# Fitting a nanobody to a PIN family toxin

A site that mixes oily and charged side chains poses a chemical problem. A binder has to cover the leucines, isoleucines and phenylalanines without burying the neighboring lysines, arginines and aspartates away from water or a partner. Our site belongs to a putative PIN family toxin from a toxin-antitoxin system of Ekhidna sp., and the sequence may be just one domain of the protein.

Target: MRVFTDTNFLLSALITDGFSQRVFEEILEQHEPVYSMRVRDELIRKLKTKFQVPNDRIHILLYRIKTYGLVADAEKVKYKLRDANDEIILATAISEKAEVIVTGDKDLLSMNDSISEIEILTPRQFWEKYHEP

Starting nanobody: QVQLQESGGGLVQPGGSLRLSCAASGLTFSIVQMSWYRQAPGKERELVATTIIIYGLTQYADSVKGRFTISRDNAKNTVSLQMNSLKPEDTAVYYCNLAGFDDGDLEEYWGQGTQVTVSS

Every structure and binding change here is a computer's prediction, not an observation. Each round alters the reference, meaning the best design so far. Changes are always in the binder, and numbering runs sequentially along each chain rather than following an antibody scheme.

## Round 1

Q: What does Gln33→Ile/Leu106→Val/Glu108→Val do? In CDR1, Gln33 hydrogen-bonds to the backbone of target Lys50 and touches Phe51. In CDR3, Leu106 only grazes the target, while Glu108 forms a salt bridge with Lys50.

A: The design is far less likely to bind, by the model, and has no reliable bound structure. Stripping polar partners from target Lys50 may be the cost, though no single change can be blamed.

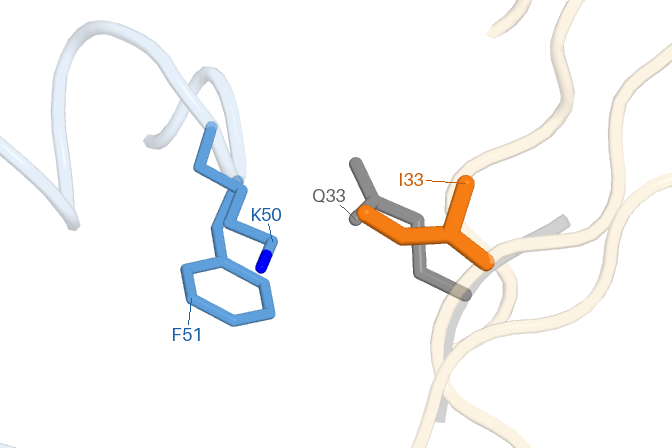
Gln33→Ile beside target Lys50 and Phe51, with the old side chain gray, the new one orange and the target blue. Throughout, dashed lines are the polar contacts of just the one model drawn; the description keeps to bonds found in a majority of the models.

## Round 2

Q: How does Phe101→Val/Gly104→Val fare in CDR3? Phe101 lies against target Asn8, Leu11, Ser12, Ile15, Thr16 and Phe51. Binder Gly104 skims target Phe9, Pro123 and their neighbors.

A: It comes out far behind in the prediction, again with no trustworthy placement. Valine may be too short to replace the ring, too bulky to replace glycine, or both.

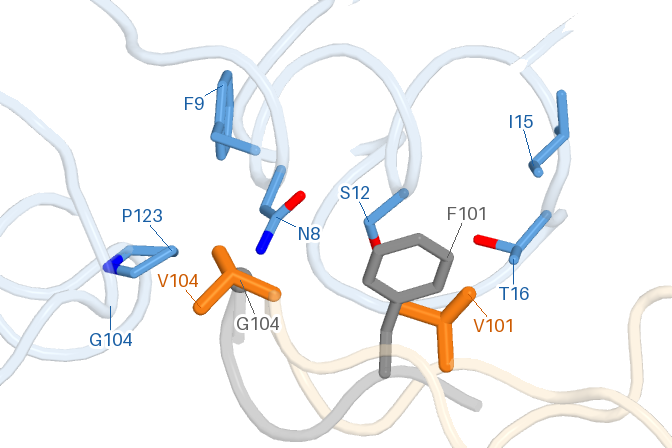
Phe101→Val/Gly104→Val near target Phe9, Ile15 and Pro123.

## Round 3

Q: What about Thr50→Tyr/Phe101→Tyr? Thr50, in CDR2, rests on target Gln52, and Phe101 covers the patch around target Ile15.

A: The predicted effect is strongly negative. Tyr50 hydrogen-bonds to target Gln52 and Tyr101 to Asn8, but the ring at 101 leaves Ile15 and Thr16. The new bonds may not repay the lost packing.

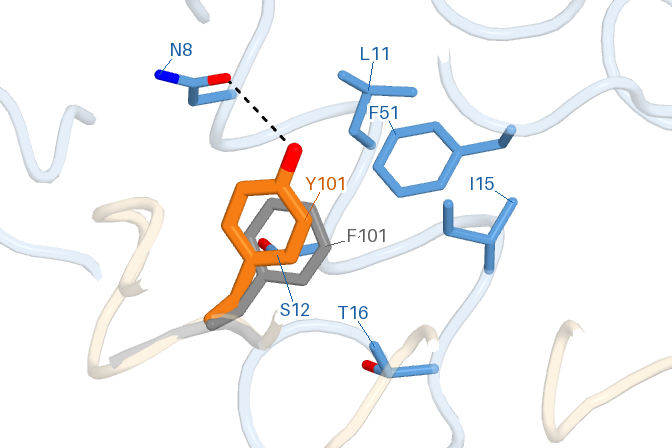
Phe101→Tyr among target Asn8, Ile15, Thr16 and Phe51.

## Round 4

Q: What follows from Ile54→Pro/Tyr55→Asn in CDR2? Ile54 touches target Ile15, Thr16 and Asp17. Tyr55 hydrogen-bonds to the backbone of target Leu14 and leans on Ile15 and Arg57.

A: Predicted binding is improved, and this becomes the reference. Yet binder Pro54 only brushes target Ile15, and Asn55 hardly reaches target Arg57. The contacts do not explain the gain.

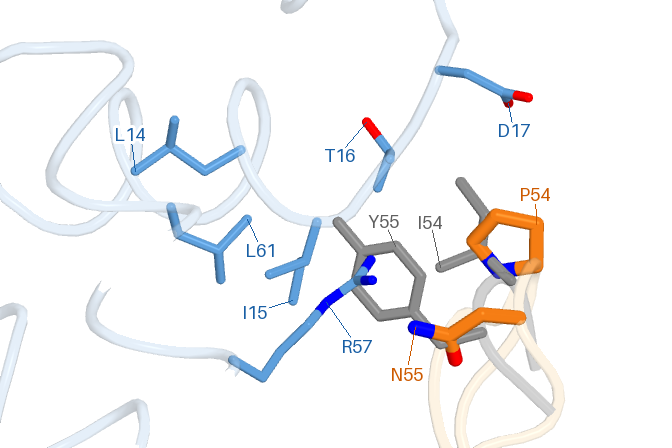
Ile54→Pro/Tyr55→Asn beside target Leu14, Ile15, Asp17 and Arg57.

## Round 5

Q: Where does Phe101→Tyr/Glu108→Asp lead? Phe101 now contacts target Leu11, Ser12, Ile15, Thr16 and Phe51, and Glu108 pairs with Lys50.

A: This is a much poorer predicted binder. Asp108 keeps the salt bridge, while Tyr101 loses target Ile15, Thr16 and Phe51. Suspicion falls on the added hydroxyl, although it is never tested alone.

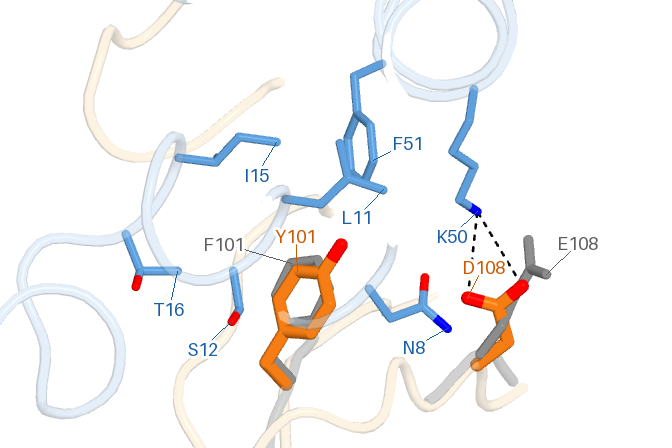
Phe101→Tyr/Glu108→Asp with target Ile15, Lys50 and Phe51.

## Round 6

Q: What comes of Val32→Ala/Pro54→Lys/Asn55→Leu? Val32, in CDR1, touches target Thr16, while binder Pro54 and Asn55 make only glancing contact.

A: The design comes out ahead in the prediction and takes over as the reference. Lys54 hydrogen-bonds to target Gln21 and the backbone of Ala13, Leu14 and Thr16, despite the like charge of Arg64 nearby. Leu55 meets target Leu61 and bonds to Arg57 through its own backbone, and Ala32 touches Ile15.

Lysine plausibly suits this spot because its amine can satisfy exposed backbone carbonyls, but the changes share the credit.

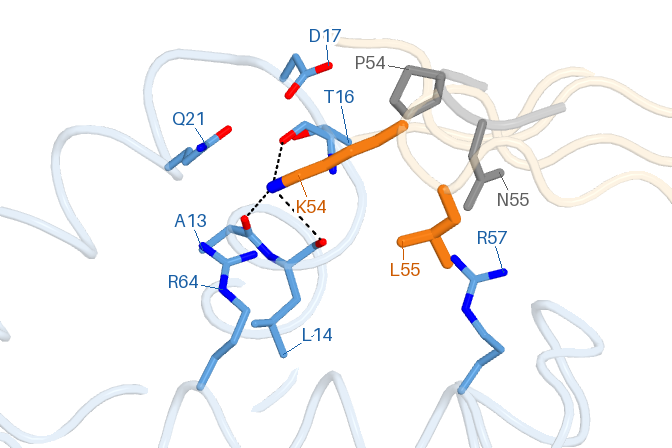
Pro54→Lys/Asn55→Leu near target Ala13, Leu14, Thr16, Gln21 and Arg57.

## Round 7

Q: What happens with Phe101→Leu alone? The ring spans the target from Asn8 to Thr16 and also reaches Phe51.

A: Predicted binding is sharply reduced. Leucine keeps target Asn8, Leu11 and Ser12 but misses Ile15, Thr16 and Phe51. Being oily is evidently not enough, and the patch seems to need a broad, flat ring.

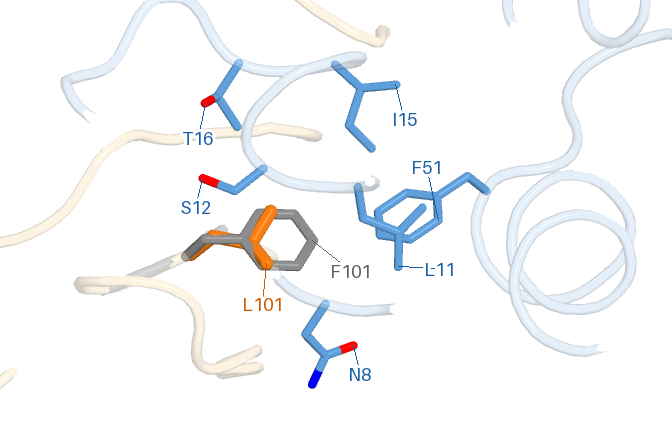
Phe101→Leu among target Leu11, Ser12, Ile15 and Phe51.

## Round 8

Q: How does Leu57→Ile/Gly104→Pro do? Binder Leu57, in CDR2, sits on target Val53 and Pro54, and binder Gly104 lightly touches the region around target Phe9.

A: The predicted effect is negative. Ile57 contacts target Pro54 and Arg57, Pro104 presses against target Phe9, Gly104 and Pro123, and binder Asp103 gains hydrogen bonds. However, Lys54 loses target Gln21 and Phe101 loses Asn8, so the added contacts may come at the expense of the fit elsewhere.

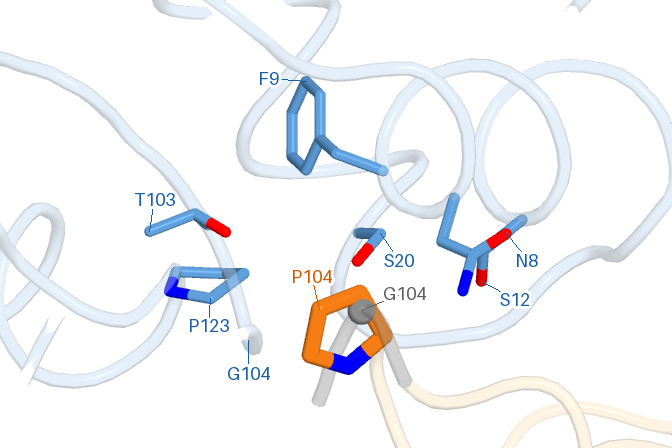
Gly104→Pro beside target Phe9, Gly104 and Pro123.

## Round 9

Q: And Leu57→Val/Gly104→Met? Again, the leucine starts against target Val53 and Pro54, with the glycine skimming Phe9 and Pro123.

A: By the model, this design is less likely to bind. Val57 touches target Pro54 and Arg57, and Met104 reaches target Phe9, Thr103, Gly104 and Pro123. The Gln21 and Asn8 contacts vanish as before. Either branching near the backbone at 57 or bulk at 104 could be shifting the binder.

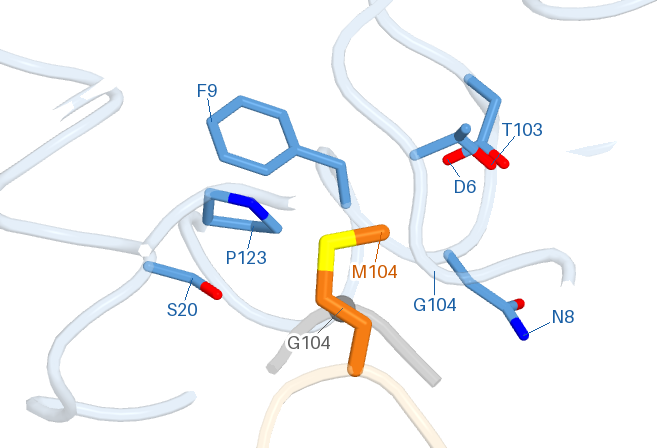
Gly104→Met near target Phe9, Thr103 and Pro123.

## Round 10

Q: What does Leu55→Tyr do? Leu55 lies against target Leu61, and its backbone hydrogen-bonds to target Arg57.

A: The result is a better predicted binder and the new reference. Tyr55 covers target Ile15 and Leu61 and hydrogen-bonds to Arg64 and the Leu14 backbone. Lys54 gives up some backbone bonds but now forms a salt bridge with target Asp17.

A ring with a polar tip seems to suit this mixed surface. Since round 4 removed the same tyrosine and still gained, its value may depend on its neighbors.

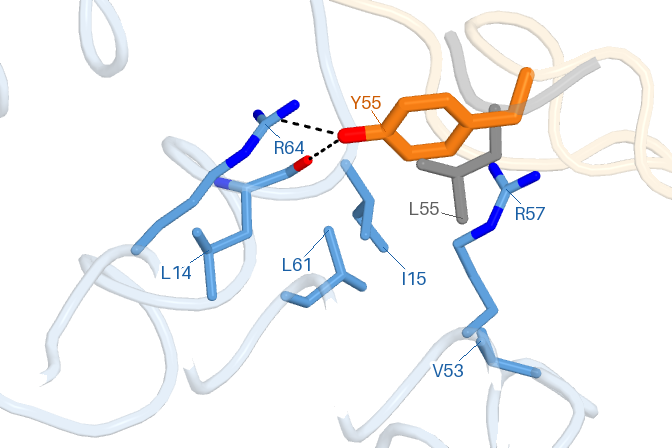
Leu55→Tyr with target Leu14, Ile15, Leu61 and Arg64.

## Round 11

Q: What is the effect of Leu57→Arg? In this reference, the binder's leucine rests against the target's Arg57.

A: It comes out behind in the prediction. The new arginine forms a salt bridge with target Asp56 but sits close to target Arg57, and binder Lys54 loses its bond to Gln21. Repulsion between the arginines may outweigh the new pairing.

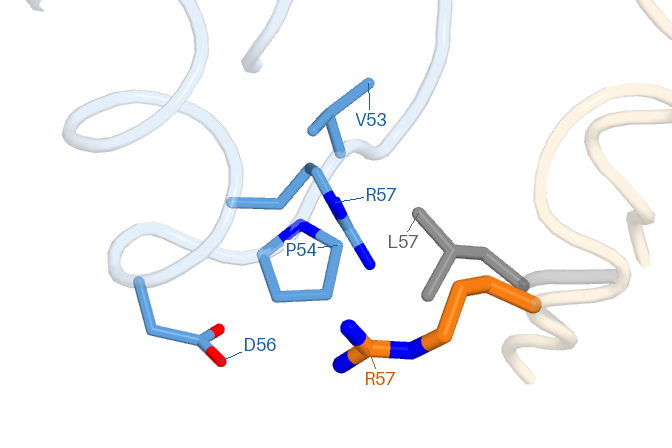
Leu57→Arg near target Pro54, Asp56 and Arg57.

## Round 12

Q: How about Leu57→Gln/Asp103→Asn? Leu57 touches target Arg57. Asp103, in CDR3, hydrogen-bonds to target Thr122 and the Arg124 backbone and contacts Pro123.

A: Predicted binding is essentially unchanged, so the reference stays. Gln57 hydrogen-bonds to target Arg57, and Asn103 preserves the aspartate's hydrogen bonds. Those bonds may matter more than the charge at 103.

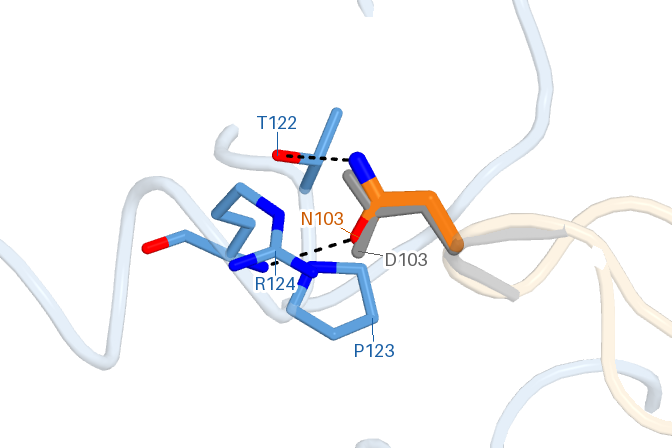
Asp103→Asn beside target Thr122, Pro123 and Arg124.

## Round 13

Q: What does Lys54→His/Phe101→His bring? Lys54 runs along target Ile15 and Thr16, pairs with Asp17 and bonds to Gln21. Phe101 fills the patch by target Leu11 and Phe51.

A: The model finds this design much less likely to bind. His54 keeps the packing but loses the salt bridge and hydrogen bond, while His101 touches only target Ser12. Both losses probably hurt.

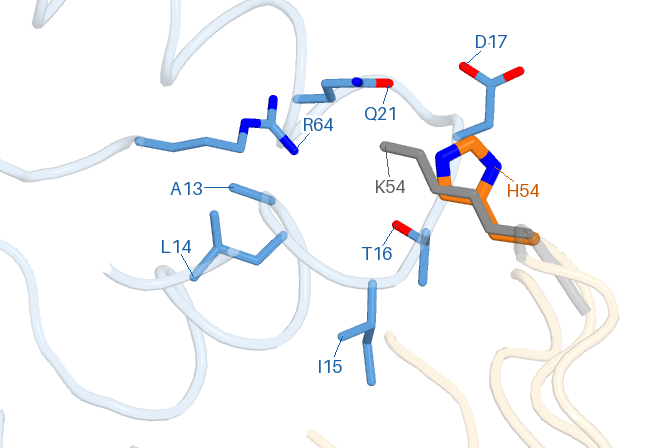
Lys54→His near target Ile15, Thr16, Asp17 and Gln21.

## Round 14

Q: What happens with Gln33→Met/Ile52→Leu? Gln33 hydrogen-bonds to target Gln52 and the Lys50 backbone. Both it and Ile52, in CDR2, touch target Phe51.

A: The prediction comes out about level, and the reference stands. Met33 keeps target Phe51 without the hydrogen bonds, Leu52 adds Ile15, and Ala32 gains Phe51. Extra packing may offset the lost polar contacts.

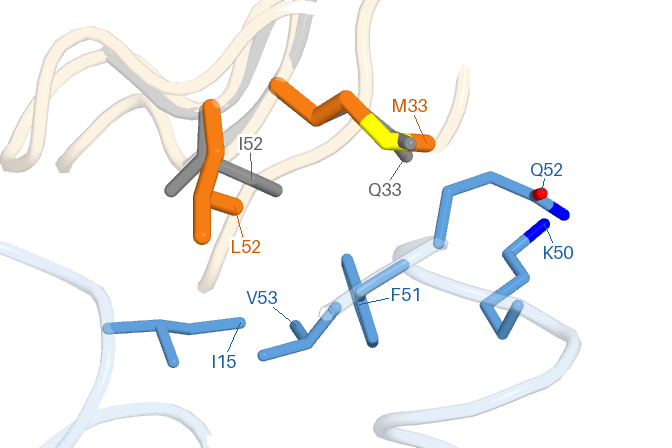
Gln33→Met/Ile52→Leu around target Ile15, Lys50, Phe51 and Gln52.

## Round 15

Q: What does Asp105→Arg do in CDR3? Asp105 touches target Gly104 and forms a salt bridge with target Lys106.

A: The predicted effect is roughly neutral, and the change is not kept. Arg105 lies against target Gly104 and Lys106 despite the like charge. Perhaps water screens this pair, leaving the salt bridge worth little.

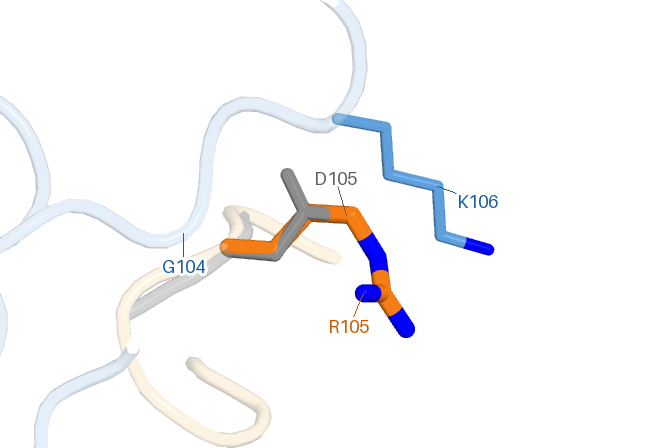
Asp105→Arg beside target Gly104 and Lys106.

## The resulting design

The best design is the one from round 10, a far better predicted binder than the start, with a confidently modelled interface. Because Tyr55 returns, the net difference is just Val32→Ala/Ile54→Lys.

Final nanobody: QVQLQESGGGLVQPGGSLRLSCAASGLTFSIAQMSWYRQAPGKERELVATTIIKYGLTQYADSVKGRFTISRDNAKNTVSLQMNSLKPEDTAVYYCNLAGFDDGDLEEYWGQGTQVTVSS

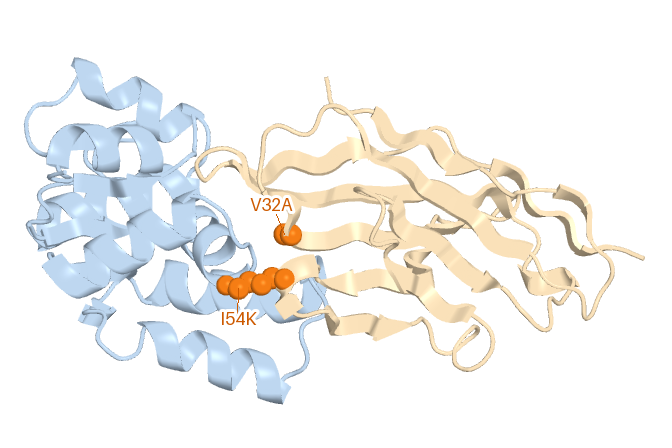
The whole final complex, with the target pale blue, the binder pale orange and side chains that differ from the start as orange spheres.

## What this target wants

Above all, the predictions favor phenylalanine at binder position 101, spanning target Leu11, Ile15 and Phe51. Every design that replaces it falls far behind, though only leucine is tested alone.

In CDR2, they favor Lys54 reaching target Asp17 and Gln21, alongside Tyr55 bridging Leu14, Leu61 and Arg64. A small Ala32 accompanies them, with its own contribution unresolved. The best design also keeps an acid at 108 facing target Lys50 and hydrogen bonding from 103 to target Thr122 and Arg124.

There appears to be latitude at binder positions 33, 52 and 105, and for glutamine at 57. The predictions argue against a positive charge at 57 and, less firmly, against replacing binder Gly104 or leaving target Lys50 without polar partners.